The binder covers a long, largely hydrophobic surface formed by the helices of Shg1, a subunit of the Set1C complex of Schizosaccharomyces. It is a 71-residue minibinder whose long first helix makes most of the contacts, assisted by a short second helix. All structures here are computed, and every verdict on binding is a prediction drawn from a modeled interface, with nothing measured.

Target sequence: MESNKTVNVDELVTRFKREGHFDRLRKFVLETFKEKESEGFAEQIRTIAEMELDKDPSLKLKDHFRTAPLIAGAVDRTSLYENTMENIKNNILSKEELKLNVQEVMKELCYRETEGHRQS

Starting binder: MKKKKKKGKEEKKETANEKVVTKKNYKKILKLLIKKLKPLMQPMVNGLVKAIVGGEDEEEIEEAWALAAAA

The two are predicted to dock like this:
């Protein structure tokens, strides 16, 4: 009897990853973020860069190799990274449609395991 | 074609187990996905900053997004 070994969370998650479902999901989320959130994300970075240049006009006289790390440091000091991850969680990962798709794939994987062991 | 009930009362246990497994799997997939997405934010920011500061090259901005999407 295979009911003890056939269906557990770790095995189904591993199969979800091995069959490429996880990679497709990851790429879908990144593409959705690029499509819906990337312009606002880039605009926030541009705003931070402009504020730093306004605060220290001498940065306009320096070459870009010196200026870029300073601006990146300024971005790092904001909450932009944390806010962006929260937006992804709230706007993309929380969608019921995504949840239903993942659950449907998992049910199919679970069904195949059960069906394959009860074949006669 | 009516092979609904197999041997004994396993139908209820299998259905309940399938439901529980599906819920736990979804939450685990979400946690793994967040764990994979977090480290991509820093490289994207760094690439965008370089493009914006370095003269607003549209090609460099698109390159940063393409790299992140391919990962």

Each step makes one or more swaps in the running best, which is initially the starting binder.

## Step 1: Position 13

K13L replaces a first-helix lysine that has no steady contact with the target. The swap is predicted to be binding-neutral and is set aside. Leucine finds no lasting partner either, so its greater hydrophobicity probably goes unused.

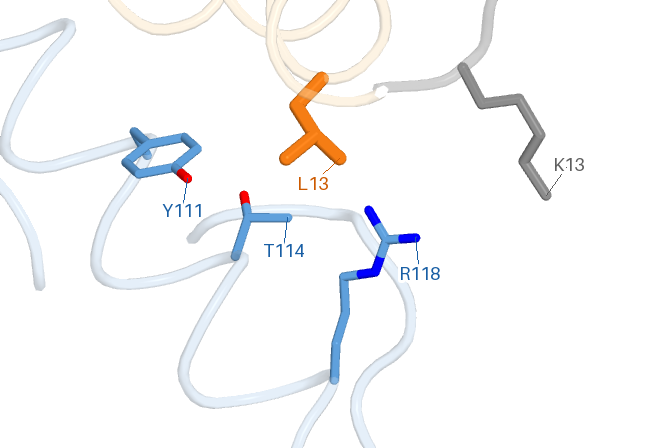
K13L near target Tyr111, Thr114 and Arg118, with the old side chain gray, the new one orange and target residues blue. In every panel, a dashed line is a polar contact in that particular model; the text follows the consensus of the predictions, so the two can differ.

## Step 2: Position 65

W65F shrinks a second-helix tryptophan lying against target Phe33, Lys34, Ser38 and Phe41. In the model, the mutant should bind about as well as the running best, which stays. Phenylalanine loses Phe41 but keeps the other three, apparently enough in this setting.

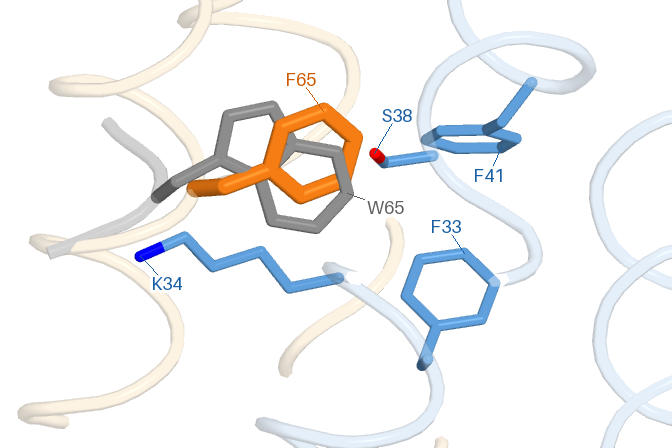
W65F with target Phe33, Lys34, Ser38 and Phe41.

## Step 3: Positions 17, 18, 30 and 71

In N17E/E18A/L30A/A71V, binder Asn17 has no steady partner, Glu18 touches target Cys110, Leu30 touches target Leu93, and Ala71 hydrogen-bonds through its backbone to target Arg26. My prediction is that binding is essentially unchanged, and the set is dropped. The new glutamate nears the like-charged target Glu2, and the other three only graze the target. The lost contacts may be minor, or offset by binder Leu37 reaching target Ile88.

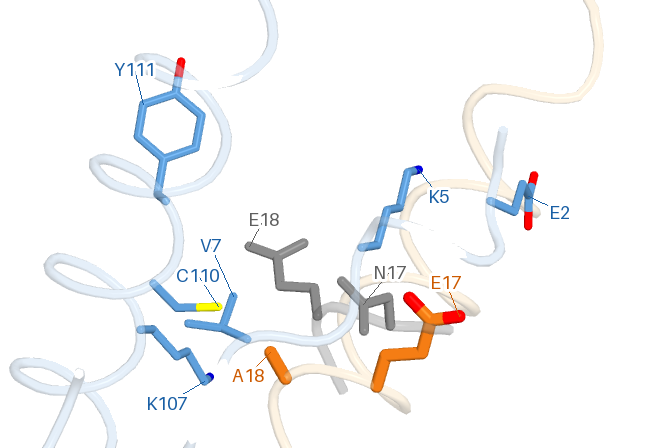
E18A and N17E near target Glu2, Lys107 and Cys110.

## Step 4: Position 22

T22A trims a threonine resting on target Gln103, Met106 and Lys107. The swap is computed to be neutral and is not kept. Alanine gives up only Met106, suggesting that threonine's hydroxyl and methyl add little.

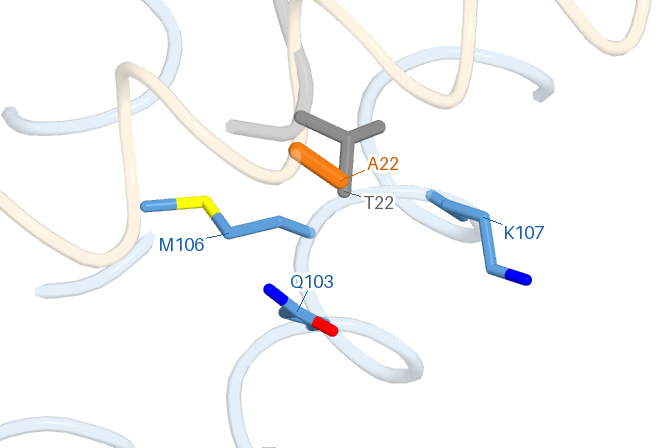
T22A with target Gln103, Met106 and Lys107.

## Step 5: Positions 18, 38, 50 and 52

E18P/K38V/K50D/I52V alters four first-helix residues. Glu18 meets target Cys110, Lys38 meets Met85, Lys50 brushes Ala68, and Ile52 meets Ile45 and Arg46. The mutant is expected to bind less avidly and is rejected. It cannot be placed reliably on the target, so its contacts are unknown. Proline may disrupt the helix, but no swap can be singled out.

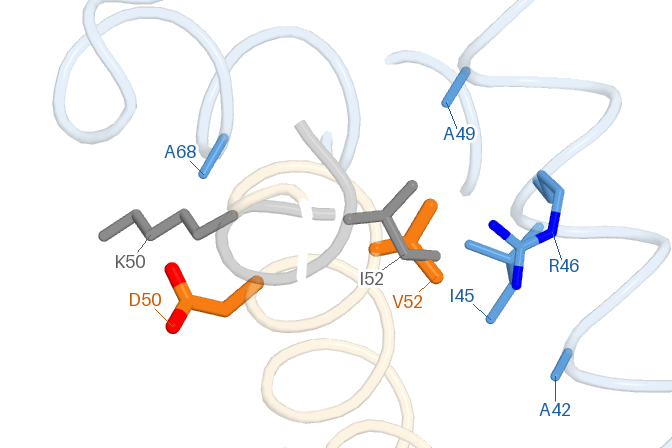
I52V and K50D near target Ile45, Arg46 and Ala68.

## Step 6: Position 44

M44I replaces a mid-helix methionine that just brushes target Phe33. My prediction is that it strengthens binding greatly, and it becomes the running best. Isoleucine only grazes target Leu30 and Phe41, while the backbone of binder Ala69 gains a hydrogen bond to target Arg26 and some packing elsewhere is lost. These contacts hardly explain so large an effect, although a compact, less flexible side chain may seat the helix better.

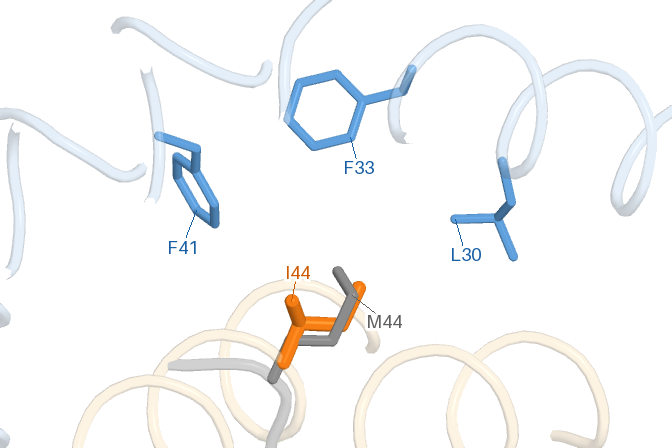
M44I with target Leu30, Phe33 and Phe41.

## Step 7: Position 65 again

W65F is now tried alongside Ile44, where the tryptophan touches target Phe33, Lys34 and Ser38. Here it is a predicted loss for binding and is discarded. Phenylalanine keeps all three partners, but the salt bridge from binder Glu56 to target Arg46 disappears, perhaps through a shift in pose. The contrast with step 2 shows that a swap's effect can depend on its background.

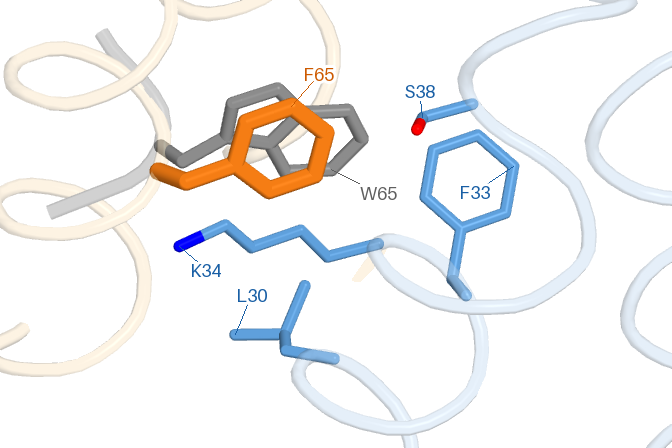
W65F with target Leu30, Phe33, Lys34 and Ser38.

## Step 8: Positions 18, 32, 34 and 56

In E18K/L32W/I34V/E56R, binder Glu18 starts on target Cys110, Leu32 on Phe22, and Ile34 on Met85, Lys89 and Leu93, while the loop residue Glu56 pairs with Arg46. The mutant is predicted to bind less avidly, so the running best stands. Tryptophan adds target Lys17, but lysine barely reaches the target, valine keeps only Lys89, and arginine has no steady partner. Thinner packing and the broken salt bridge are both plausible causes.

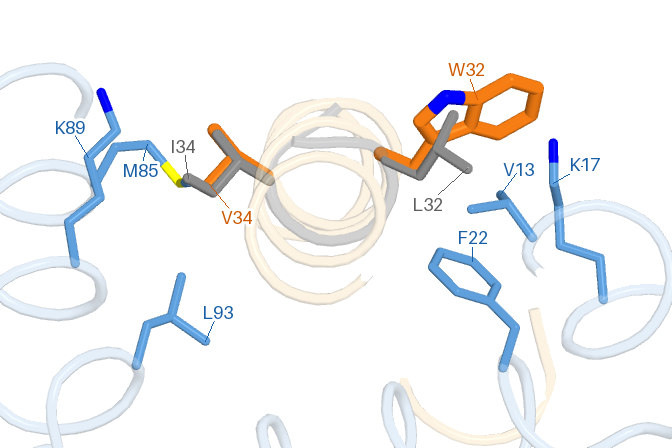
I34V and L32W with target Lys17, Phe22, Met85, Lys89 and Leu93.

## Step 9: Positions 41, 56, 65 and 70

M41F/E56R/W65F/A70P changes Met41, which lies on target Tyr81 and Ile88, the salt-bridging Glu56, Trp65 on its patch around target Phe33, and the uncontacted Ala70. My prediction is weaker binding, and the set is abandoned. The phenylalanine at 41 spreads onto further target residues, including Phe33, Phe41 and Met85, yet the Arg46 bridge and Ala69's bond to Arg26 vanish. W65F is already unfavorable alone on this background, so the larger ring at 41 cannot be judged separately.

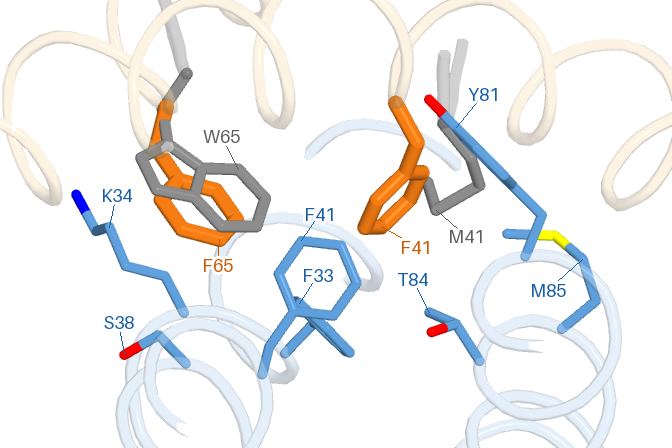
M41F and W65F with target Phe33, Lys34, Phe41, Tyr81 and Met85.

## Step 10: Position 18

E18D shortens the glutamate touching target Cys110. It is modeled as binding-neutral and is not adopted. Aspartate scarcely reaches the cysteine, which suggests that this peripheral contact matters little.

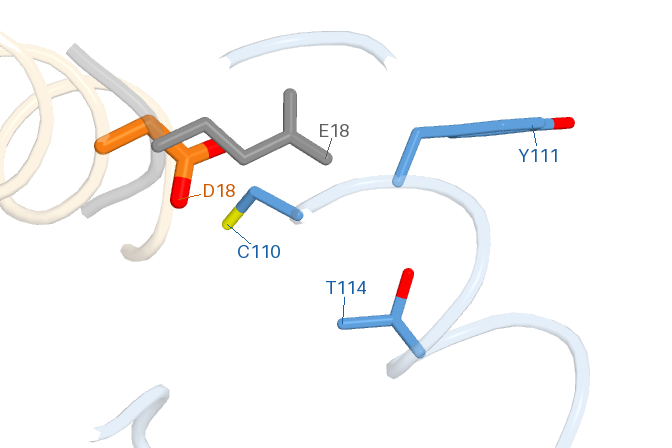
E18D near target Cys110, Tyr111 and Thr114.

## Step 11: Position 53

V53L enlarges a valine lying against target His64 and Thr67 near the end of the first helix. The mutant is expected to bind much as the running best does, so valine stays. Leucine adds target Ala68, apparently too small a gain to matter.

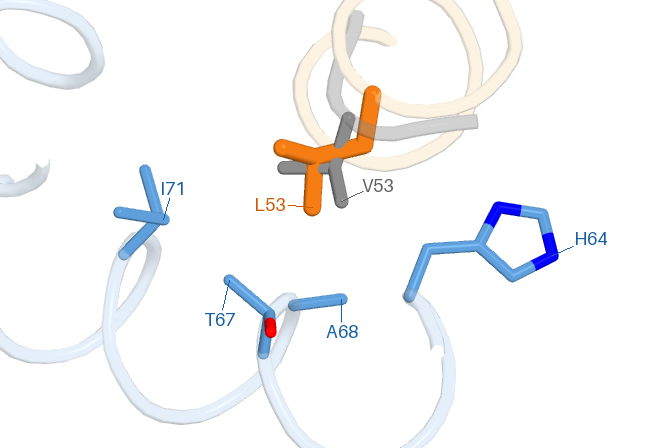
V53L with target His64, Thr67, Ala68 and Ile71.

## Step 12: Position 25

N25A replaces an asparagine pressed against target Val9, Leu12 and Met106. My prediction is that it strengthens binding, and it joins the running best. Alanine keeps Leu12 and Met106, while binder Val21 picks up target Val9 and binder Ile29 gains target Phe22. A small, helix-favoring methyl group probably suits this nonpolar patch better than an amide that must shed water.

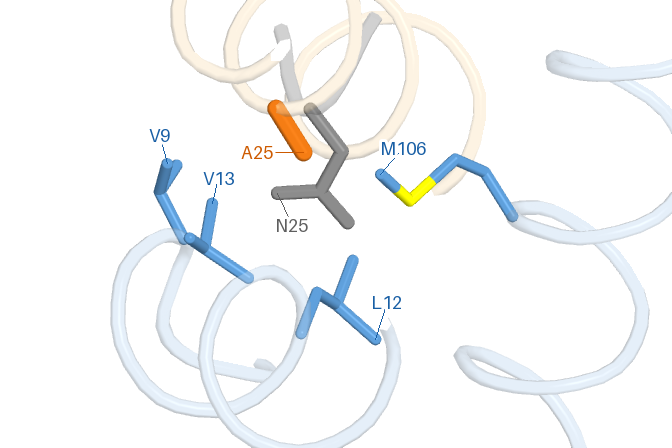
N25A with target Val9, Leu12, Val13 and Met106.

## Step 13: Position 36

K36Y replaces a lysine lying along target Phe22 and Arg26. It is a computed loss for binding and is rejected. Tyrosine retains only Phe22, perhaps because a rigid ring cannot follow both residues as lysine's flexible chain does.

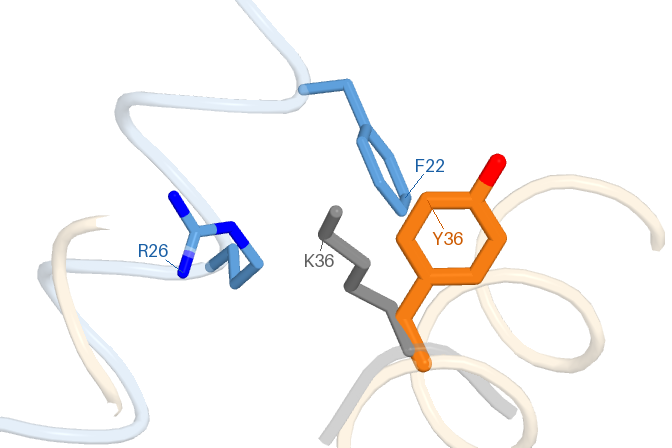
K36Y with target Phe22 and Arg26.

## Step 14: Position 1

M1N changes the binder's first residue, which has no steady target contact. In the model, the mutant should bind like the running best, and it is not retained. Asparagine is equally unengaged, the likely reason for the indifference.

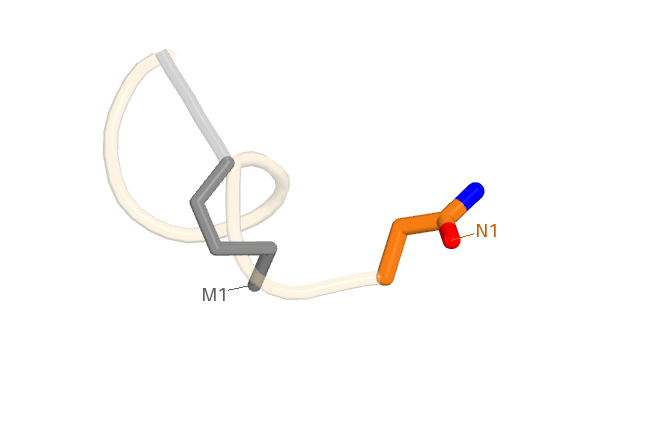
M1N, with no target residue close enough to be drawn.

## Step 15: Positions 18, 26, 28 and 37

In E18L/Y26M/K28G/L37I, binder Glu18 touches target Cys110; Tyr26 touches Lys99, Val102 and Gln103; Lys28 rests on Val13 and forms a salt bridge with Asp10; and Leu37 touches Leu30. My prediction is that binding weakens, so the set is dropped. Methionine keeps tyrosine's partners and the new leucine and isoleucine add some, but glycine loses both of lysine's. With its poor helix propensity, glycine is the natural suspect, though it is not tested alone.

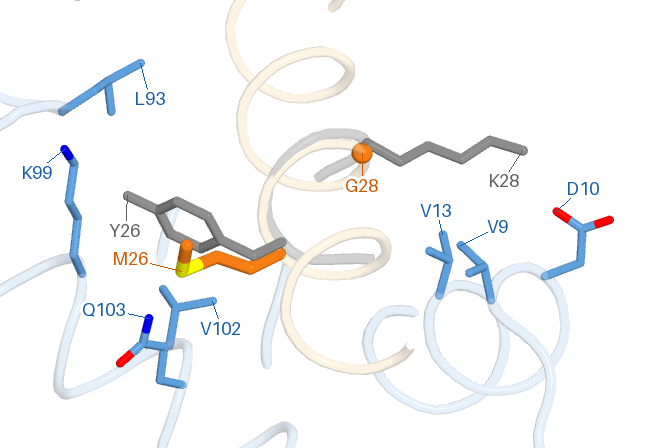
Y26M and K28G with target Asp10, Val13, Lys99, Val102 and Gln103.

## Step 16: Positions 29, 45, 48 and 65

In I29A/V45S/L48I/W65Y, binder Ile29 touches target Val13, Phe16, Phe22 and Met106; Val45 touches Phe41, Ile45, Val75 and Tyr81; Leu48 touches Phe41, Ala42 and Ile45; and Trp65 touches Phe33, Lys34 and Ser38. The combination is a predicted gain for binding, and all four swaps are carried forward.

Alanine keeps only Phe16, whereas the new isoleucine and tyrosine retain their predecessors' partners. Hydrogen bonds appear from binder Ser45 to target Tyr81, from Tyr65 to target Ser38, and from the unchanged Gln42 to target Asp76. These bonds may outweigh the lost packing, but the credit belongs to the set.

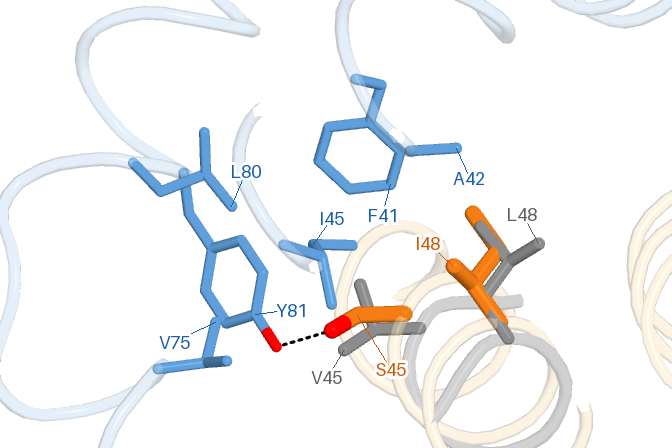
V45S and L48I with target Phe41, Ala42, Ile45, Val75 and Tyr81.

## Step 17: Position 25 again

A25D replaces the alanine touching target Leu12 and Met106. The mutant is expected to bind less avidly, and alanine stays. Aspartate meets only target Val9, and binder Val21 loses its hold on target Val9 and Leu12. The patch probably resists a charge, consistent with its preference for alanine over asparagine.

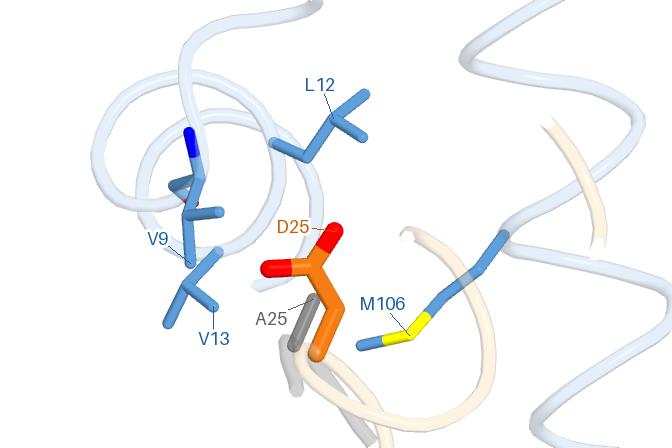
A25D with target Val9, Leu12, Val13 and Met106.

## Step 18: Position 54

G54N adds a side chain where glycine just brushes target His64. My prediction is little change in binding, and glycine remains. Asparagine hydrogen-bonds to His64, but binder Val53 loses target Thr67, and the two effects may cancel.

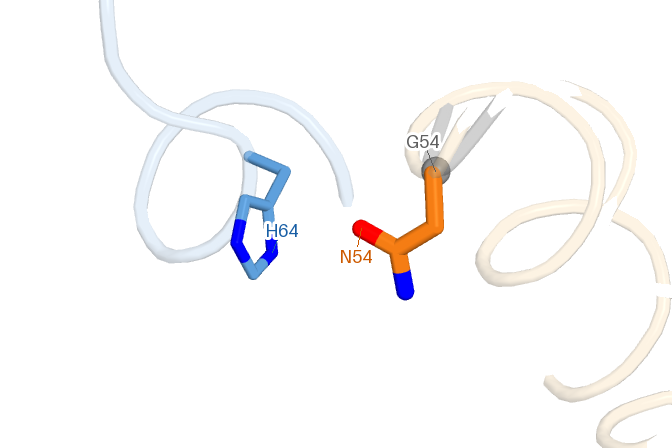
G54N with target His64.

## Step 19: Position 10

E10W replaces an early first-helix glutamate with no steady partner. It is predicted to be binding-neutral and is left out. Tryptophan makes no lasting contact either, so its large ring presumably contributes nothing.

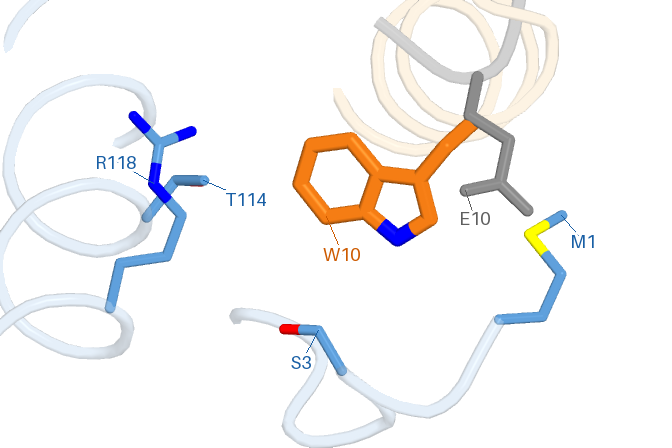
E10W near target Met1, Ser3, Thr114 and Arg118.

## What the target asks of a binder

The best design overall is that of step 16, carrying N25A/I29A/M44I/V45S/L48I/W65Y, and it is predicted to bind far better than the starting binder.

Final binder: MKKKKKKGKEEKKETANEKVVTKKAYKKALKLLIKKLKPLMQPISNGIVKAIVGGEDEEEIEEAYALAAAA

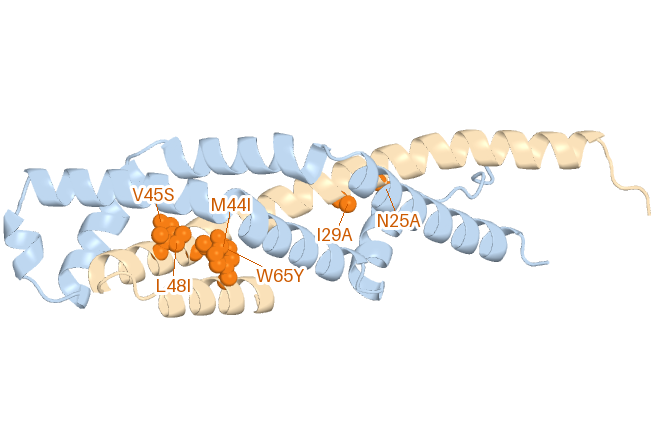
The final complex, with the target pale blue, the binder pale orange and the side chains that differ from the start as orange spheres.

The predictions favor a continuous nonpolar face on the first helix. Binder Leu32 and Leu33 cover target Phe22, Ile34 and Met41 reach the stretch from target Tyr81 to Leu93, and Ile48, Val49 and Ile52 cover the region of target Ile45 and Ile71. The best-isolated preferences are isoleucine over methionine at 44, a small nonpolar residue at 25, and lysine over tyrosine at 36.

Polar partners complete the modeled interface: binder Lys28 with target Asp10, Glu56 with Arg46, Glu62 with Lys34, and the second helix's backbone with Arg26. Hydroxyl groups at 45 and 65, facing target Tyr81 and Ser38, are favored as part of a set with Ala29 and Ile48.

The predictions argue against an amide or acid at 25 and against phenylalanine at 65 once Ile44 is present. Less directly, they discourage reversing the charge at 56 or placing proline or glycine within the first helix's contact face. The swaps tried at positions 1, 10 and 13, outside the interface, bring no predicted benefit.